# Side-chain requirements of a nanobody designed against a family 2 glycosyl transferase

The starting design was a 125-residue nanobody (VHH) modelled against a largely helical surface, and its adjoining loops, on a family 2 glycosyl transferase from Desulfovibrionales. All structures were computed, and every binding outcome is a prediction from a modelled interface, not a measurement.

Target sequence: MNRITGLVLTYNGERLLDKALESLSFCSEILIIDSGSNDSTLDIAGRYNARVVHNDWNGAIDQHKFALTQVTTSWVVTIDQDEIISPELRKSIIEMLENPDEVDGYYCSRKSWYLDRFIMHSGWYPDKLFRIYRRDGITISGIRPHEELRPKNRSGQLAGDIIHYPYENFFQHLDKINKYTQDASEDLYSRGKRSSLGSALGHGFGKFFKQYILKAGFLDGRAGFIVAVHAFFYTFQKYIRLVELEMKDRK

Starting design: EVQLLESGGGEVQPGGSLRLSCAASGFPVHATKMSWYRQAPGKQREWVSTINSGGSITYAESVKGRFTISRDNAKNTLYLQMSSLRAEDTAVYYCAKLGVIEGTPPLSIRLSYYWGQGTLVTVKP

Folding the sequences together gives this model.
């Protein structure tokens, strides 16, 4: 029987970590690499008999590299502290471990909750992630800080999803939109991009149309519509803030 | 086309001062978040200070009161004035520009950094 470690990188994850770790209870071992939590994260880890190792944060890739030095099994499954292994994915992993393919690891899909349902359209699904792999089957691709973990040679696909709750409520979603569009507009401006009211509206309506119509967001009911409205708002804010930056610069 | 070139590092006695410079090209330094990071030998890179486009400044606790971040828009240059230097400040200091890469939903954005080559600061024992 091939053994598998459930790996979670943690930092102040008390909100959902208990559900994440419960979904990893089928693993031979749960390994947590914690970067200095001061909430109940470590208490929750103890309730699941997880092996906890501290390592200061220096980016996700470096944290993952450290985590791999601590793994004692031939296979790893990793999720974020706000992610859950679905029953179908759990079954797929267990069946795979009985007779694994000659691959470095497997991709799986992630589905994300919004309002009252999982969003299966709008470009949100499928969200393919390389999350189940042989301890020695991954390599780092790209250049810092754009590095990512990828299979060394070959990979497969497992059925079933990682379940993701990206937003607690509309307030948090809007807060992220505000912060992200600030950063995105500043980056665009620094690269010479400029905009106007008409252009910002055009980009916003274009994004709504792409997500709601072309990517079939209407199939996700009222949640799909709200997702598309927020996509409009995100895009509009990104471009209209270029106008604001230009006005400040010309002053 | 973004380029960052740090200078001003060197050897200094404990309690001494240095001024690091980061000449930026390809973008206006005042239009985006600019940061200093440092990496001591055998340690992970750590954040030192940030100045945002609006001029708001933050510092790591370990350098508050001793380091001052500033910028000169006419010279398109970011500065780090370091004073009361200690042995633990010995590190390669990096200038960083925050960049943004559009991600896939629900994560619509991914942060990336443009880095300079670094400048070595050595505080003698």
């Amino acid at each position: 029987m091939n053994r598998i470690t459930g790996l979670v990188l943690t930092y102040n994850g008390e909100r959902l970590l208990d559900k994440a770790l419960e979904s990893l209870s089928f693993c031979s071992e749960i390994l947590i690499i914690d970067s200095g939590s001061n909430d109940s994260t470590l208490d929750i880890a103890g309730r699941y008999n997880a092996r906890v190792v501290h390592n200061d944060w220096n980016g996700a890739i470096d944290q993952h590299k450290f985590a791999l030095t601590q793994v004692t099994t031939s296979w790893v499954v990793t999720i974020d502290q706000d992610e859950i292994i679905s029953p179908e994915l759990r079954k797929s992993i267990i069946e795979m471990l009985e007779n694994p393919d000659e691959v470095d690891g497997y991709y799986c899909s992630r589905k994300s909750w919004y309002l009252d349902r999982f969003i299966m359209h709008s470009g949100w699904y499928p969200d393919k992630l390389f999350r189940i792999y042989r301890r020695d089957g991954i390599t780092i691709s790209g250049i810092r800080p754009h590095e990512e973990l990828r299979p060394k040679n070959r990979s497969g696909q497992l059925a079933g999803d990682i379940i993701h709750y990206p937003y607690e409520n509309f307030f948090q979603h809007l807060d992220k939109i505000n912060k992200y569009t600030q950063d995105a507009s500043e980056d665009l401006y620094s690269r010479g991009k400029r905009s106007s009211l008409g252009s910002a509206l055009g980009h916003g309506f274009g994004k709504f149309f792409k997500q709601y119509i072309l990517k079939a967001g209407f199939l996700d009911g009222r949640a799909g519509f709200i997702v598309a409205v927020h996509a409009f708002f995100y895009t509009f804010q990104k471009y209209i803030r270029l106008v604001e930056l230009e006005m400040k610069d010309r002053k | 086309e973004v380029q960052l070139l740090e200078s001003g590092g060197g050897e200094v006695q404990p309690g001494g001062s240095l001024r690091l410079s980061c000449a930026a090209s390809g973008f206006p330094v005042h239009a985006t978040k600019m940061s200093w990071y440092r990496q001591a030998p055998g340690k992970q890179r750590e954040w030192v200070s940030t100045i945002n486009s609006g001029g708001s400044i933050t510092y790591a606790e370990s350098v508050k009161g001793r380091f001052t971040i500033s910028r000169d828009n006419a010279k398109n240059t970011l500065y780090l004035q370091m004073s009361s230097l200690r042995a633990e400040d010995t590190a390669v200091y990096y200038c960083a520009k925050l960049g943004v890469i559009e991600g896939t939903p629900p994560l619509s954005i991914r942060l990336s950094y443009y880095w300079g080559q670094g400048t070595l600061v050595t505080v003698k024992p």

Residues are numbered sequentially along each chain, not by an antibody scheme. CDR3 supplied most of the interface. Its K97 and E102 formed salt bridges with target D187 and K238, while L98, V100 and I109 lay along the target helix spanning Y180 to D187, and P105 and P106 rested on target W124. In CDR1, K33 paired with target D183, and A31 and T32 met target Y189 and S190. In CDR2, S53 hydrogen-bonded to target E186.

## Step 1. I101P

The I101P variant was predicted to lose affinity for the target. In CDR3, I101 had rested against target H146. The variant could not be placed reliably, so the cause is uncertain, but proline may have distorted the loop by restricting its backbone.

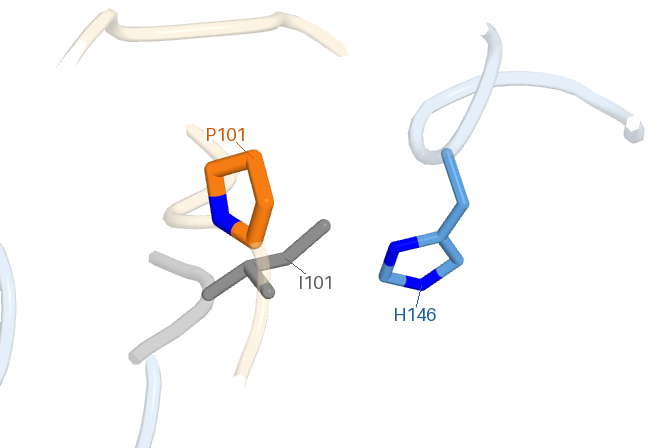
I101P beside target H146, with the old side chain gray, the new one orange and target residues blue. The close-ups each come from a single predicted structure, whose polar contacts are dashed; a bond that most other predictions lack is treated as absent in the text.

## Step 2. I109G

I109G would probably compromise binding, and it was not kept. The CDR3 isoleucine had lain against the ring of target Y180, and no dependable pose emerged with glycine. Both the loss of hydrophobic surface and a more flexible loop could be responsible.

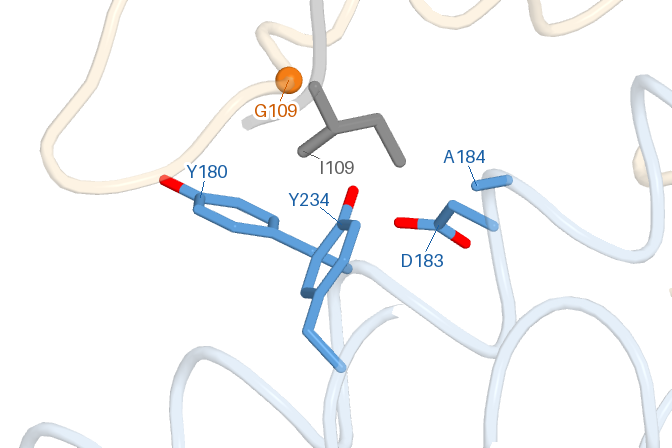
I109G with target Y180, D183, A184 and Y234.

## Step 3. S53E

Against S53E, the starting design remained the better predicted binder. The CDR2 serine had hydrogen-bonded to target E186, whereas the glutamate variant found no convincing placement. A longer, negatively charged side chain would plausibly repel that target carboxylate.

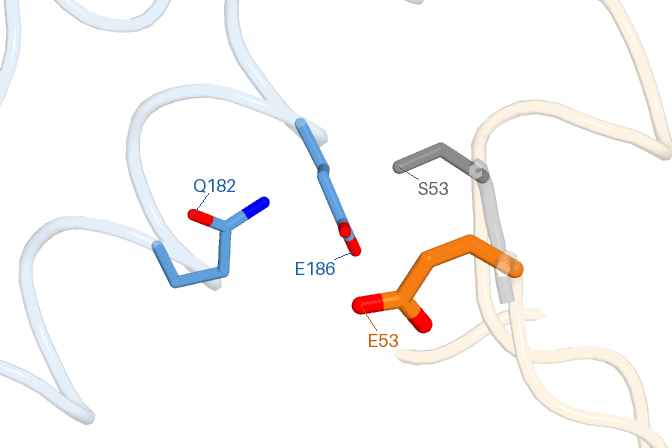
S53E with target Q182 and E186.

## Step 4. T32A

T32A was predicted to make a far tighter binder, and it became the running best. In CDR1, threonine had pressed against target S190, which alanine only grazed. Binder A31 gained a backbone-to-backbone hydrogen bond with S190, binder K33 settled against target E186, and framework Q44 bonded to the backbone of target S35.

Binder F27 and S108 lost their packing against target S190 and Y234, and binder S53 lost a hydrogen bond to E186. The smaller residue may have let the CDR1 backbone approach the helix, outweighing those losses.

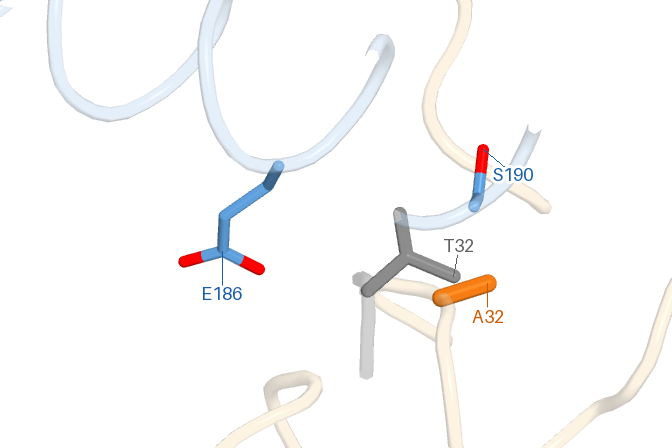
T32A with target E186 and S190.

## Step 5. G54F

The G54F variant gained predicted affinity and was carried forward with T32A. The CDR2 glycine had scarcely reached target L245 and K248, but phenylalanine packed against both and against E244. Binder S53 also regained its hydrogen bond to target E186. The ring probably covered a nonpolar patch formed by the leucine and the aliphatic stems of its charged neighbours.

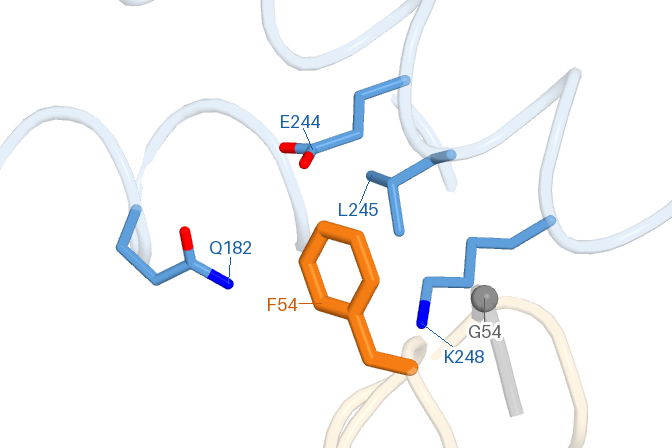
G54F with target Q182, E244, L245 and K248.

## Step 6. K33N, P105Y and Y113W

Together, K33N, P105Y and Y113W would probably leave binding about the same, and they were not adopted. In CDR1, N33 hydrogen-bonded to target E186 in place of the lysine's salt bridge with D183. In CDR3, Y105 kept the proline's contact with target W124 but exchanged G123 for packing and a hydrogen bond with target S112. Binder W113, like the tyrosine, only brushed target P145. Gains and losses may have cancelled, but no mutation was tested alone.

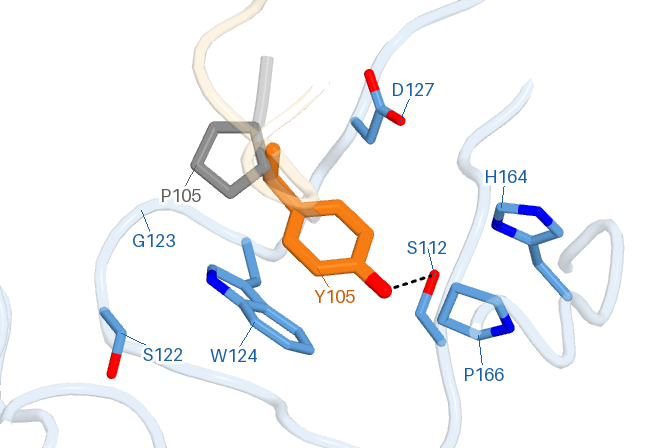
P105Y with target residues including S112, G123 and W124.

## Step 7. F54R

F54R left the running best as the stronger binder in the prediction. Arginine formed salt bridges with target E186 and E244 and still touched L245, but lacked the ring's packing against E244 and K248. Binder K33 and S53 also lost contacts with E186. Broad nonpolar coverage apparently suited this patch better than added charge pairs, which must pay for displacing water.

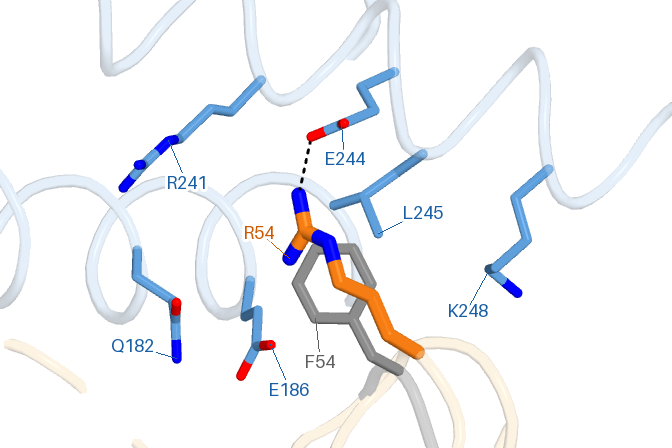
F54R with target residues including E186, E244, L245 and K248.

## Step 8. L107W

L107W likely made the binder neither tighter nor looser, so leucine stayed. The pose shifted, and this CDR3 side chain left target Y180 and Y234 to lie against target S112, W124, H164, P166 and Y167, with a hydrogen bond to D127. Binder P106 lost its hold on target S112 and P166, suggesting that tryptophan partly took over surface that was already covered.

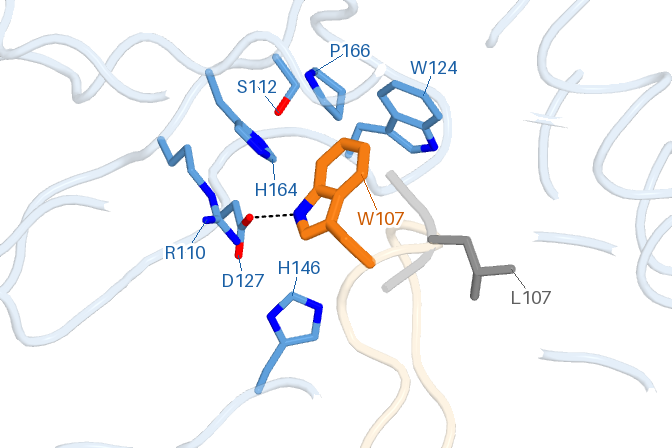
L107W with target residues including S112, W124, D127, H164 and P166.

## Step 9. S53A

The S53A variant was expected to keep the affinity of the running best, which it did not replace. Alanine lost the side-chain hydrogen bond to target E186 but preserved the backbone bond and the packing. The serine hydroxyl therefore appeared dispensable.

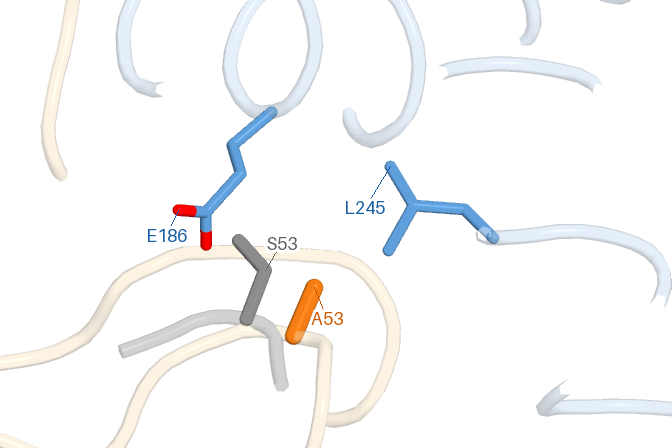
S53A with target E186 and L245.

## Step 10. G99Q

With G99Q, modelled binding was essentially untouched, and glycine was retained. The CDR3 glycine had lain at the edge of contact with target D187, and glutamine added only glancing approaches to target P145 and H146. Elsewhere, binder A-strand-independent changes included a new backbone hydrogen bond from S53 to target K248 and lost packing by K33 and L107, with no evident net benefit.

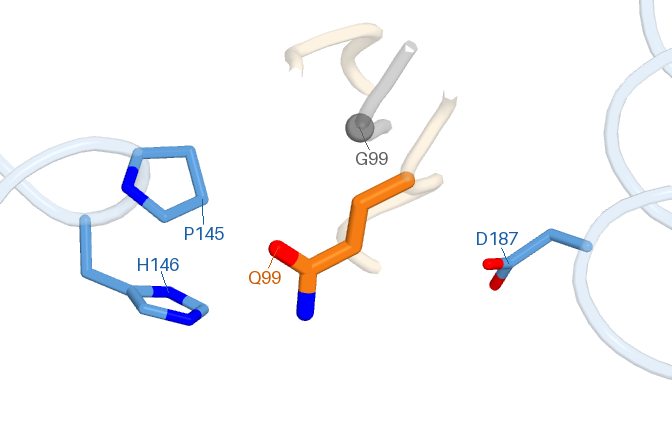
G99Q with target P145, H146 and D187.

## Step 11. Y114T

Y114T matched the running best as a predicted binder and was set aside. The CDR3 tyrosine had leaned on target P145, whereas threonine made no lasting contact, and binder S112 lost its hydrogen bond to the P145 backbone. The contacts do not clearly explain this tolerance, although framework Q44 gained a bond to the backbone of target W57.

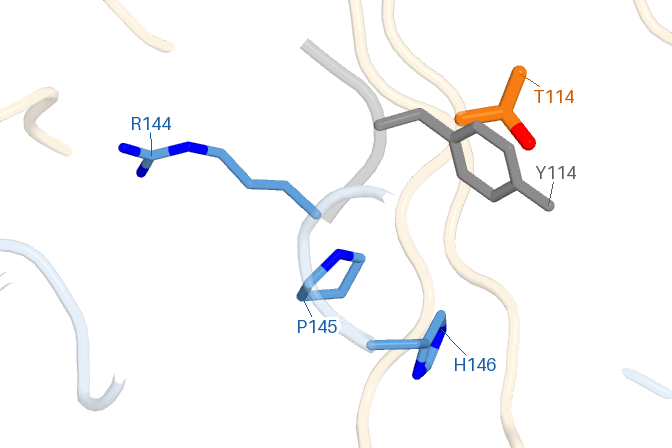
Y114T with target R144, P145 and H146.

## Step 12. N52R

N52R was predicted to bind neither more nor less tightly, leaving the running best in place. The CDR2 asparagine had only skimmed target E186. Arginine formed salt bridges with target D183 and E186 and a hydrogen bond with Q182, while binder K33 lost its packing against E186. Arginine may have competed for acidic residues that the lysine already engaged.

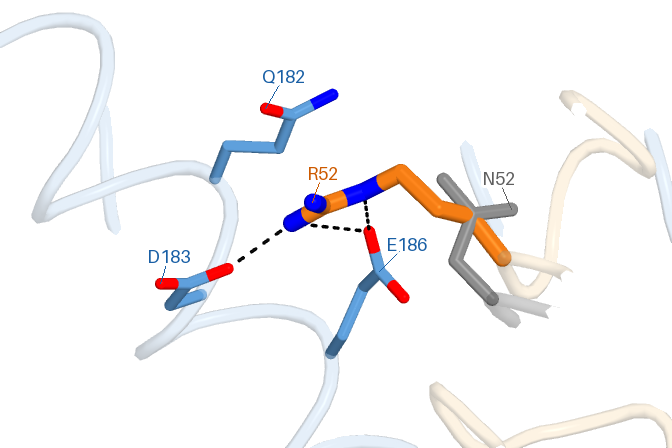
N52R with target Q182, D183 and E186.

## Step 13. L98R

The L98R variant lost predicted affinity and was dropped. The CDR3 leucine had sat against target D183, but arginine made only marginal contact with D183 and D187 and formed no salt bridge. Binder K33 also lost its packing on target E186, and binder S112 its hydrogen bond to target P145. Nearby acidic residues apparently did not compensate for the loss of leucine's fit.

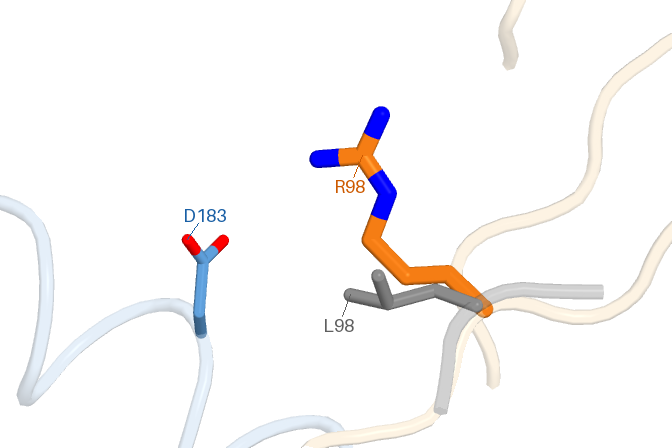
L98R with target D183.

## Step 14. I101E

I101E would probably have little effect on binding, and isoleucine was kept. Glutamate replaced packing against target H146 with a hydrogen bond to the same residue. This tolerance suggests that the proline in step 1 was penalised for its backbone constraints more than for removing a hydrophobic side chain.

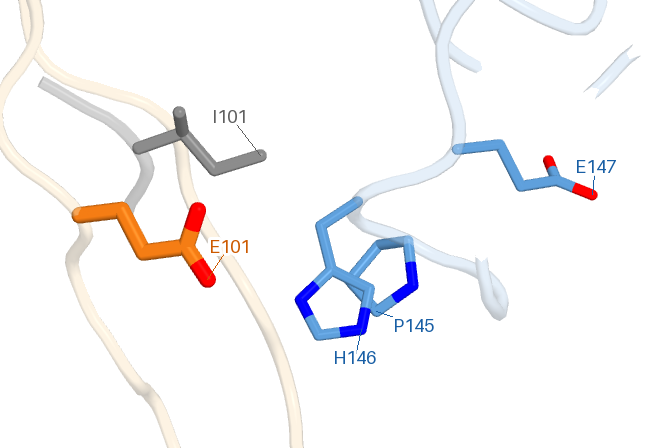
I101E with target P145, H146 and E147.

## Step 15. S112N

With S112N in the binder's CDR3, the running best was matched in predicted binding and remained unchanged. Asparagine, like serine, lay against target P145 and hydrogen-bonded to its backbone. Either small polar side chain seemed able to fill this role.

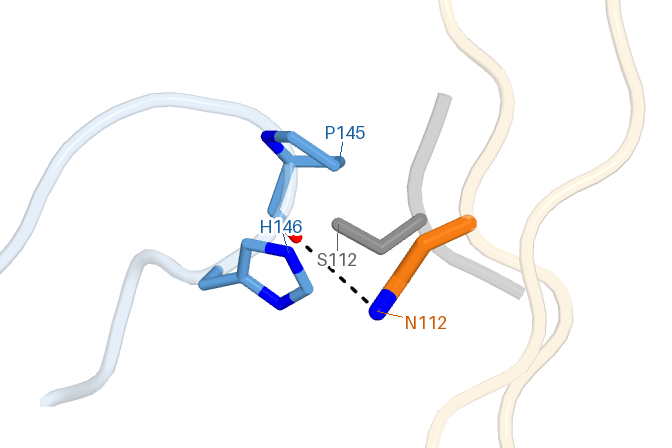
Binder S112N with target P145 and H146.

## Step 16. S53A, G99V and L111R

S53A, G99V and L111R together likely made a tighter binder, and all were carried forward. Binder A53 kept its packing and backbone bond with target E186. In CDR3, V99 gained packing against target P145, which glycine had lacked. Binder L111 had simply rested on target D183, whereas R111 formed a salt bridge with it and lay against target Y180. Binder N52 also closed on target E186, and binder R110 bonded to the backbone of target E147.

Because S53A alone had been neutral, the gain plausibly involved one or both CDR3 mutations, but their contributions were not separated.

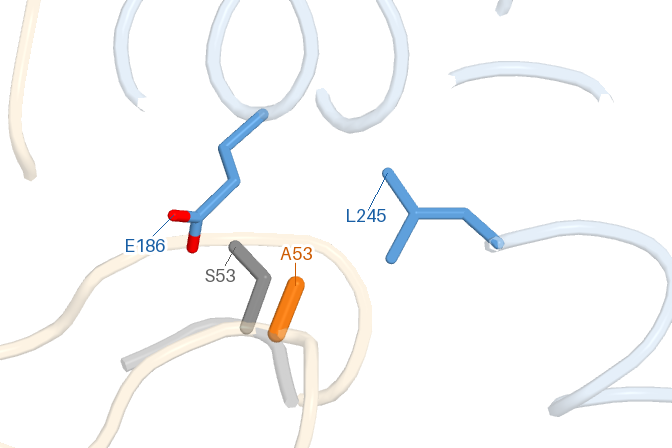
S53A with target E186 and L245.

## The best design and what the target favors

The best design came from step 16 and carried T32A, S53A, G54F, G99V and L111R. Its interface was modelled with confidence, and its predicted binding was far better than that of the start.

Final design: EVQLLESGGGEVQPGGSLRLSCAASGFPVHAAKMSWYRQAPGKQREWVSTINAFGSITYAESVKGRFTISRDNAKNTLYLQMSSLRAEDTAVYYCAKLVVIEGTPPLSIRRSYYWGQGTLVTVKP

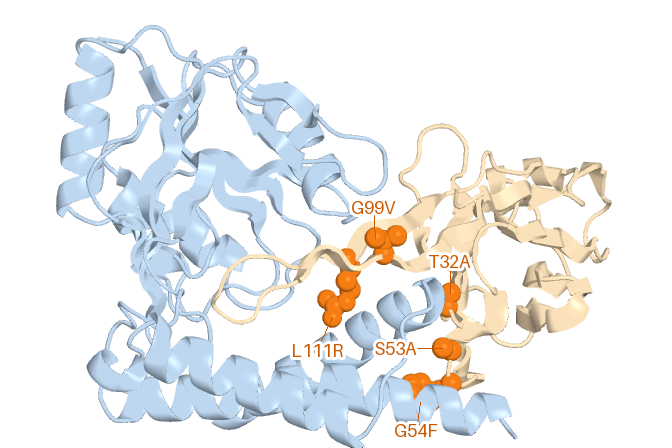
The whole final complex, with the target pale blue, the binder pale orange and side chains that differ from the start as orange spheres.

The predictions favor a binder that fits closely along the target helix from Y180 to S190. Binder K33, K97 and R111 paired with its aspartates, while L98, V100, L107 and I109 supplied nonpolar packing. Beyond that helix, binder P105 and P106 covered target W124, and binder E102 paired with target K238.

The clearest preferences were for a small residue, alanine, at binder position 32 and an aromatic ring at 54, against target L245. Valine at 99 and arginine at 111 were supported only in combination. Binder position 53 accepted serine or alanine, 101 isoleucine or glutamate, and 112 serine or asparagine.

The predictions argue against proline at 101, glycine at 109, glutamate at 53, and arginine in place of the hydrophobic residues at 54 and 98. Extra bulk at 107 and extra salt bridges at 52 brought no predicted gain, so new contacts appear most useful when they cover free target surface without displacing existing ones.